The target is a PilZ domain-containing protein from Bdellovibrionales, possibly a single domain of it. Its site combines hydrophobic strand residues, neighbouring loops and charged side chains, and the binder is a helical miniprotein of 79 residues. All structures and binding effects here are inferred by computation rather than observed.

Target sequence: MQISENVPPPKRYQTKEHAQIEVYGRMGKIYCRLTNLSTTGAFLEIINSKYMPKQGDLIHVSVILRQLNKTHTLDAEIIWCKGLGLGISFVRKEQLFEKLTARTSAPAQ

Starting binder: SLREKLREIKGLLDALNASGGVFSYSLYNTFIELLKDEPKEVEIVKEFVEAGDYEEAMNKMELHAFFAAVDLEQKIANQ

This is the structural model for those sequences.
Amino acid sequence: MQISENVPPPKRYQTKEHAQIEVYGRMGKIYCRLTNLSTTGAFLEIINSKYMPKQGDLIHVSVILRQLNKTHTLDAEIIWCKGLGLGISFVRKEQLFEKLTARTSAPAQ
Amino acid sequence: SLREKLREIKGLLDALNASGGVFSYSLYNTFIELLKDEPKEVEIVKEFVEAGDYEEAMNKMELHAFFAAVDLEQKIANQ
């Protein structure tokens, strides 16, 4: 059964944007193609990676806009993985800090 | 102020999202005004509008308004 709850926009129309992601707490960049973007999230396709990220990973994303000679950075959480595909949800810095501190703390119980 | 501009761009993003992908010249003119300091981004959108590719114009407006907001949030955080 396919879980098709789409966090990114439903359309896959942009296949030209290059991205690099880095998982917080791990070393090494993962090279991706950004193929879907909305105000709340994106879809990434892994092109080259030394390791596979997983659902729940917090990531630092660099989106390279070659036409504009610009790079934008933002933080996200991986909501789902399927094959080389990643659905991500953008997080604000306040949320990132809270999520990182929760992950480094042992569960109270 | 940077916070006022951020609020305006977030308002544009909300309006773009609420439009359901439907182009309007009102959204387009607001984008041009708010992103006037981003001339390359504005030109890209103008090219799609002039070509009648309103779907791509809407997509590019959302993309560039989103990153303008991201950049402003980072500038404010670094104050």

Initially, the binder's fourth helix lays Leu63, Phe66 and Phe67 against the target's strands, while its third helix and the preceding loop meet the target's Leu68 and Lys70. Each candidate is made from, and compared with, the reference: the best design so far. Changes always name binder residues.

For the p.Lys40Ile variant, the predicted strength of binding shrinks. Lys40, in the third helix, rests against the target's Leu68, but with isoleucine the binder cannot be placed reliably. A long, flexible chain may suit this spot better than a short, branched one.

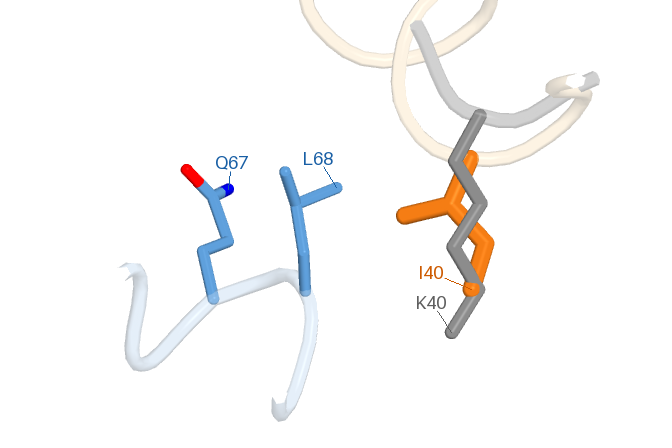
The change p.Lys40Ile beside the target's Gln67 and Leu68, with the old side chain gray, the new one orange and target residues blue. Here and below, any dashes link polar atoms that lie close in one sampled model; the text follows the consensus of the predictions, so the two can differ.

Following p.Lys60Ile + p.Glu62Arg, the modelled complex is much less stable. In the fourth helix, Lys60 grazes the target's Glu17, and Glu62 its Ser38 and Thr39. Removing one charge and reversing the other leaves no dependable arrangement, and neither change can be blamed individually.

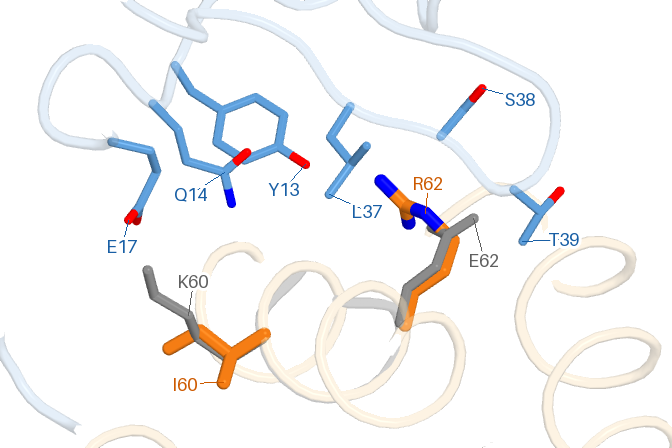
The changes p.Lys60Ile + p.Glu62Arg, overlaid on the reference, near the target's Glu17, Ser38 and Thr39.

The change p.Lys40Arg is expected to leave binding about as it is. Arginine keeps the contact with the target's Leu68 and adds hydrogen bonds to the backbone of Gln67 and Leu68, without evident benefit. Length and positive charge, shared with lysine, seem sufficient. The reference keeps Lys40.

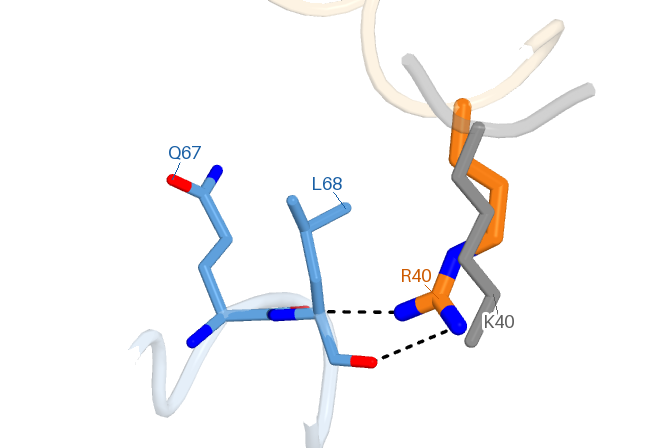
The change p.Lys40Arg beside the target's Gln67 and Leu68.

As a result of p.Glu41Gln, predicted affinity is lost. Glu41, in the third helix, lies against the target's Leu68 and forms a salt bridge with its Lys70. Glutamine is similar in size but neutral, and the binder's placement becomes uncertain, suggesting that the charge matters.

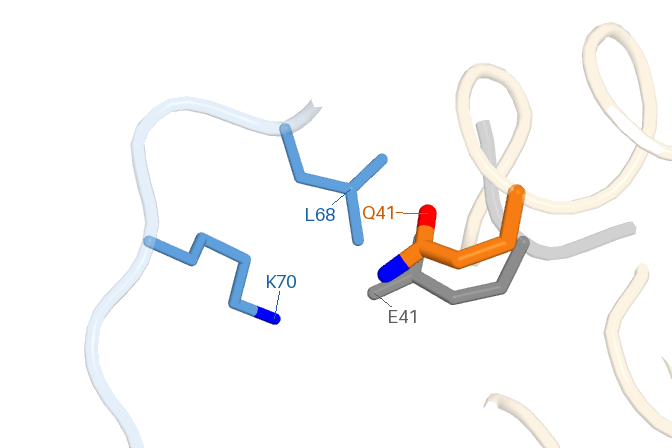
The change p.Glu41Gln near the target's Leu68 and Lys70.

For the p.Gln74Met variant, computed binding strength falls. Gln74, late in the fourth helix, hydrogen-bonds to the backbone of the target's Thr73, which methionine merely brushes. A nonpolar side chain apparently offers little at this polar edge.

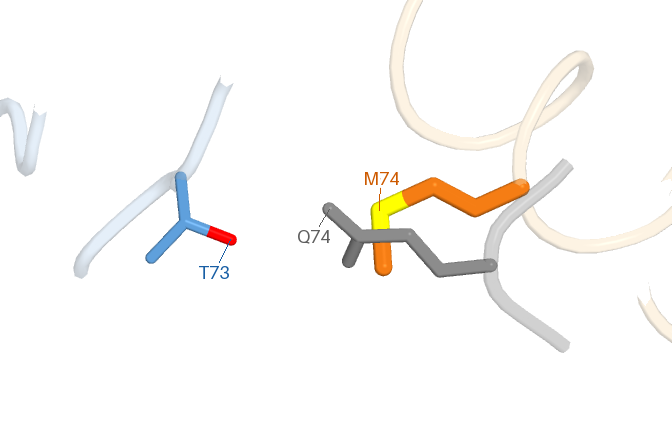
The change p.Gln74Met beside the target's Thr73.

Following p.Glu4Lys + p.Phe67Leu, the modelled complex is much more stable. Position 4, in the first helix, makes no lasting target contact with either residue. Phe67 touches the target's Val63, His72 and Leu74, whereas leucine retains only His72. The binder resettles, bringing its Leu63 against the target's Ser38 and giving up contacts with the target's Gln67 and Tyr13. This candidate alone cannot apportion the credit, and both changes enter the reference.

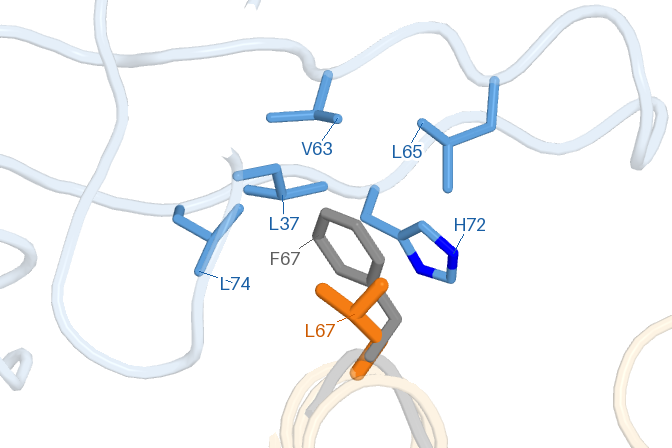
The change p.Phe67Leu among the target's Val63, Leu65, His72 and Leu74.

The change p.Leu67Phe is expected to weaken binding greatly. The restored ring reaches the target's Val63 and Leu65 as well as His72, but the binder moves and loses contacts with the target's Leu37, Thr39 and Leu68. Since Lys4 is still present, this isolates the value of Leu67. The smaller side chain probably lets the whole helix seat better.

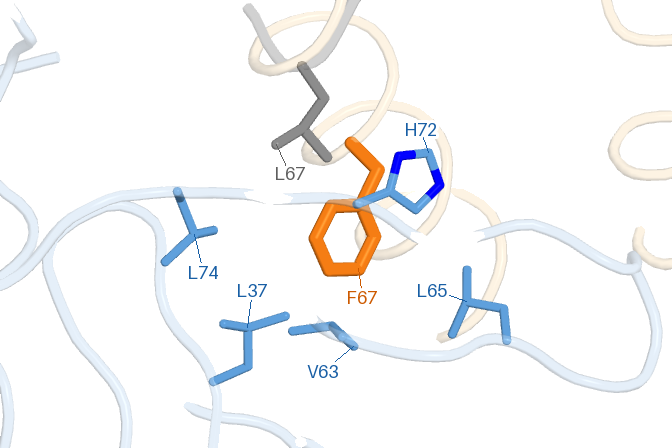
The change p.Leu67Phe among the target's Val63, Leu65 and His72.

As a result of p.Val70Leu, much predicted affinity is lost. Val70, in the fourth helix, sits against the target's Leu74, and with leucine no reliable complex emerges. Both are hydrophobic, so the likely problem is too little room.

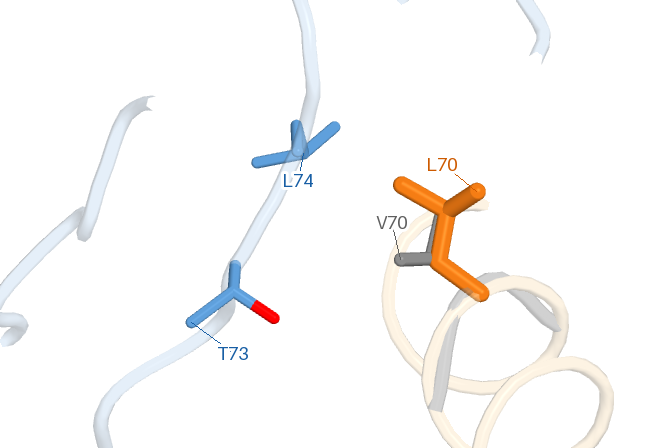
The change p.Val70Leu, overlaid on the reference, near the target's Thr73 and Leu74.

For the p.His64Tyr variant, predicted binding strength drops sharply. His64, in the fourth helix, only skims the target's Leu68, while the larger tyrosine presses against it. The binder repositions, gaining a salt bridge from its Lys60 to the target's Glu17 but losing contacts with the target's Ser38 and Thr39. A closer local contact may thus cost fit elsewhere.

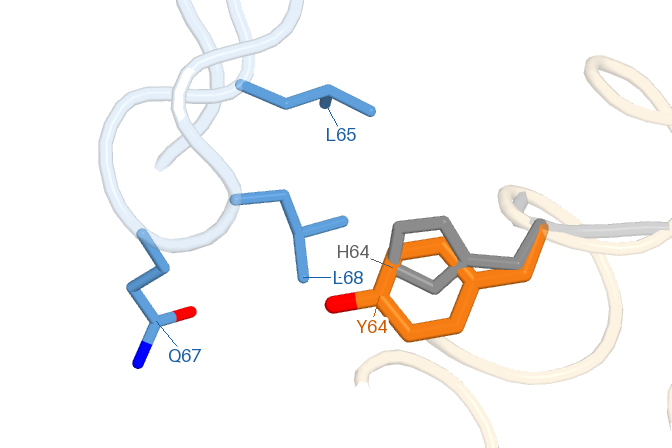
The change p.His64Tyr near the target's Leu65, Gln67 and Leu68.

Following p.Glu38Asp, the modelled complex is far less stable. Both acids form a salt bridge from the binder's loop to the target's Lys70, but with aspartate the binder moves and its Leu63 leaves the target's Ser38. Perhaps the shorter chain keeps the bridge only by pulling the binder out of position.

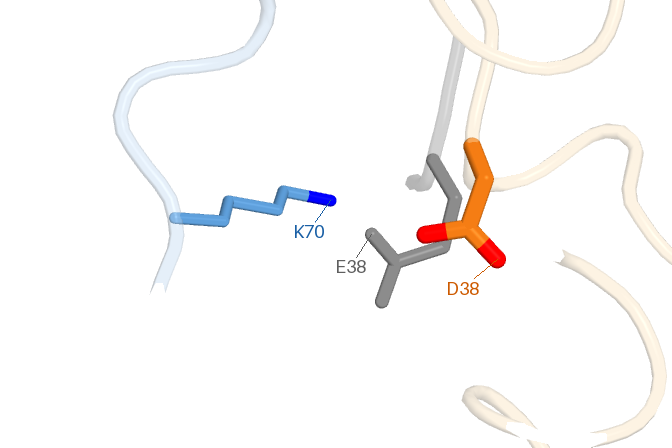
The change p.Glu38Asp beside the target's Lys70.

The change p.Phe66Tyr is expected to weaken binding substantially. Phe66 nestles among the target's Thr39, Leu74 and Phe90. Tyrosine abandons Leu74 and Phe90, lying instead by Tyr13 and Leu37 to Thr39 and hydrogen-bonding to the backbone of Lys11, and the binder is displaced. The hydrophobic patch probably cannot accommodate a hydroxyl group.

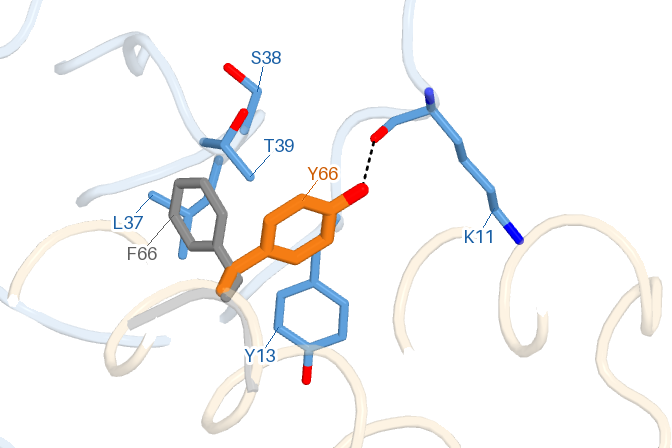
The change p.Phe66Tyr near the target's Lys11, Tyr13, Leu37 and Thr39.

As a result of p.Leu67Glu, predicted affinity falls steeply. Leucine leans on the target's His72, whereas glutamate leaves the binding geometry unresolved. Burying a charge near the target's Leu37 and Leu65 would be costly, so this position appears to need nonpolar character as well as moderate size.

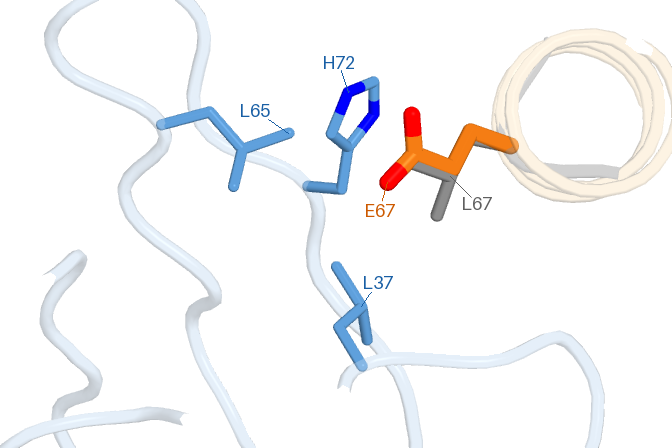
The change p.Leu67Glu, overlaid on the reference, near the target's Leu37, Leu65 and His72.

For the p.Gln74Asp variant, the predicted strength of binding grows. Aspartate gives up the hydrogen bond to the target's Thr73 and lies lightly against Thr73 and Lys93. The binder tilts into a new position, losing contacts with the target's Ser38 and Thr39 while its own Leu16 and Ser19, in the first helix, engage the target's Tyr13. Methionine also lost that hydrogen bond, so the difference may lie in attraction to Lys93 and the new seating. Asp74 joins the reference.

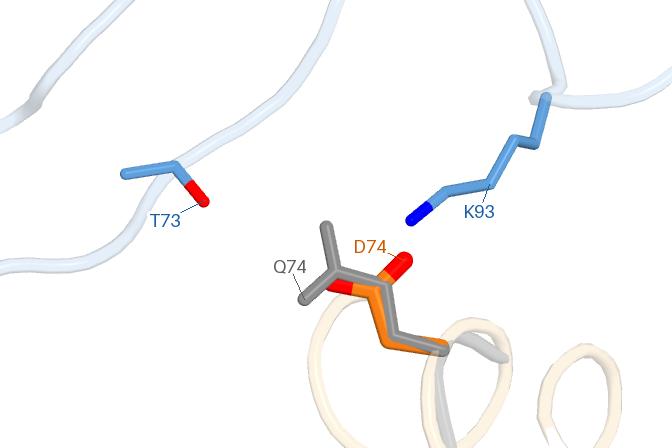
The change p.Gln74Asp near the target's Thr73 and Lys93.

Following p.Glu38Gln, the modelled complex is markedly less stable. The salt bridge to the target's Lys70 becomes a neutral hydrogen bond, and the binder's Leu16 and Ser19 let go of the target's Tyr13. Taken with the aspartate result, this suggests that position 38 needs both charge and reach.

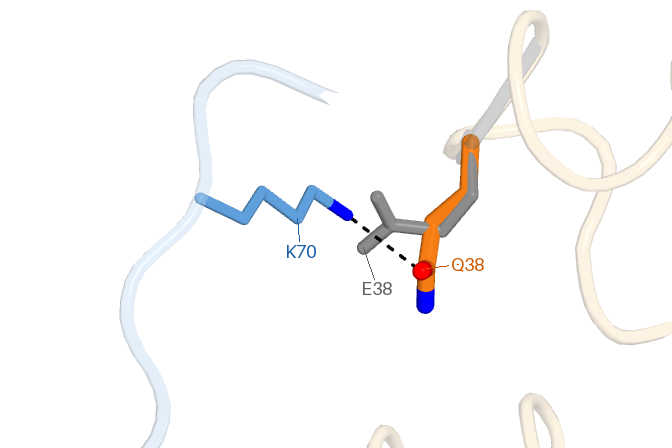
The change p.Glu38Gln beside the target's Lys70.

The pair p.Leu63Met + p.Leu67Pro is expected to weaken binding severely. In the reference, Leu63 contacts the target's Glu17, and Leu67 its Leu65 and His72. The variant has no trustworthy placement. Proline, which lacks the backbone hydrogen a helix needs, is a plausible cause, though the two changes are not separated.

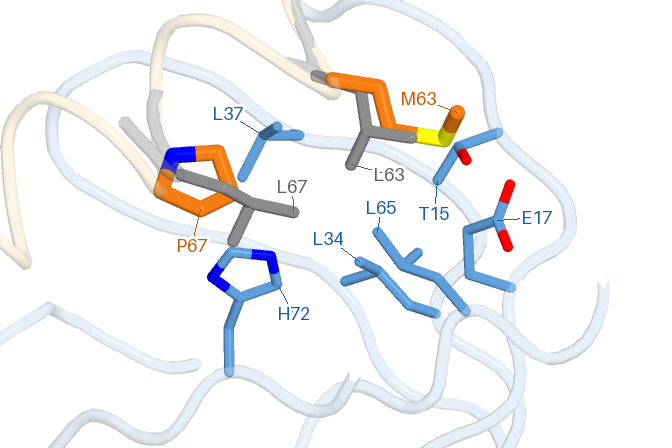
The changes p.Leu63Met + p.Leu67Pro, overlaid on the reference, near the target's Glu17, Leu37, Leu65 and His72.

As a result of p.Leu63Pro, a large amount of predicted affinity is lost. The leucine lying against the target's Glu17 is removed, and the binder's position becomes indeterminate. Proline here probably distorts the helix that carries much of the interface.

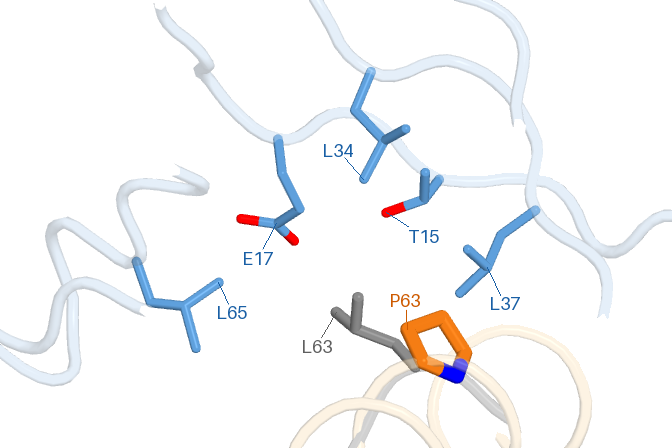
The change p.Leu63Pro, overlaid on the reference, near the target's Thr15, Glu17 and Leu37.

For the p.Asn17Asp variant, computed binding strength rises. Asn17, in the first helix, hydrogen-bonds to the backbone of the target's Lys11. Aspartate keeps that bond and adds contact with the target's Pro10. A negative charge may suit this positively charged loop, although no salt bridge appears. Asp17 is carried forward.

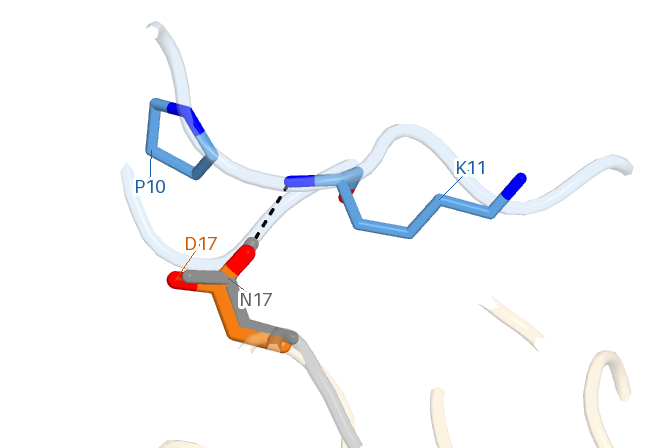
The change p.Asn17Asp beside the target's Pro10 and Lys11.

Following p.Lys60Gln + p.Ala77Val, the modelled complex is far less stable. Lys60 now forms a salt bridge with the target's Glu17, and Ala77, near the end of the fourth helix, just reaches its Lys93. Neither replacement keeps a consistent contact, and the binder slips, losing contacts with the target's Pro10 and Tyr13. The broken bridge may be responsible, but the bulkier valine could contribute.

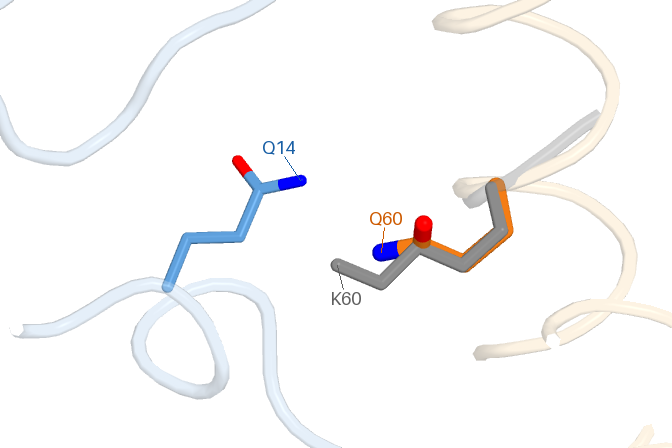
The change p.Lys60Gln near the target's Gln14.

The best design overall carries p.Glu4Lys + p.Asn17Asp + p.Phe67Leu + p.Gln74Asp. It is predicted to bind far better than the start, with a confidently modelled interface in which Asp74 forms a salt bridge with the target's Lys93.

Final binder: SLRKKLREIKGLLDALDASGGVFSYSLYNTFIELLKDEPKEVEIVKEFVEAGDYEEAMNKMELHAFLAAVDLEDKIANQ

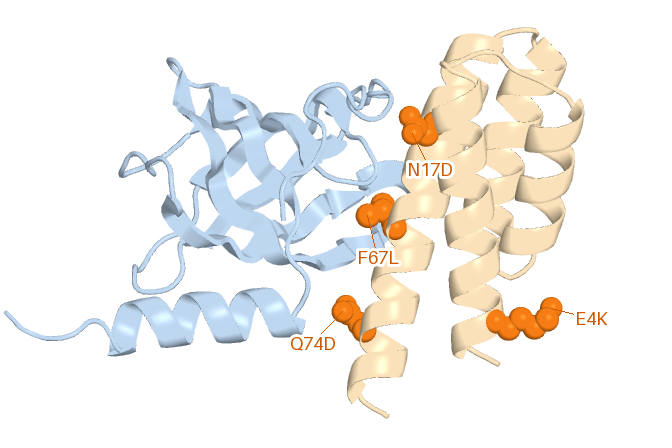
The whole final complex, with the target pale blue, the binder pale orange and side chains that differ from the start as orange spheres.

Against this target, the predictions favor an unbroken fourth helix with closely sized hydrophobic side chains. The binder's Phe66 covers the target's Leu37, Thr39, Leu74 and Phe90, its Leu67 meets the target's Leu65 and His72, and its Val70 rests on the target's Leu74. Around this core they favor complementary charges: glutamates at 38 and 41 for the target's Lys70, aspartate at 74 for its Lys93 and, less certainly, lysine at 60 for its Glu17. Lysine or arginine at 40 suits the target's Leu68, while the binder's Leu16, Asp17 and Ser19 hold the target loop from Pro10 to Tyr13.

The predictions disfavor extra bulk at binder positions 64, 67 and 70, a hydroxyl at 66, an acid at 67 and proline within the fourth helix. They also argue against isoleucine at 40, methionine at 74, neutralizing Glu38 or Glu41, and shortening Glu38. An added contact seems worthwhile only when the rest of the binder remains well seated.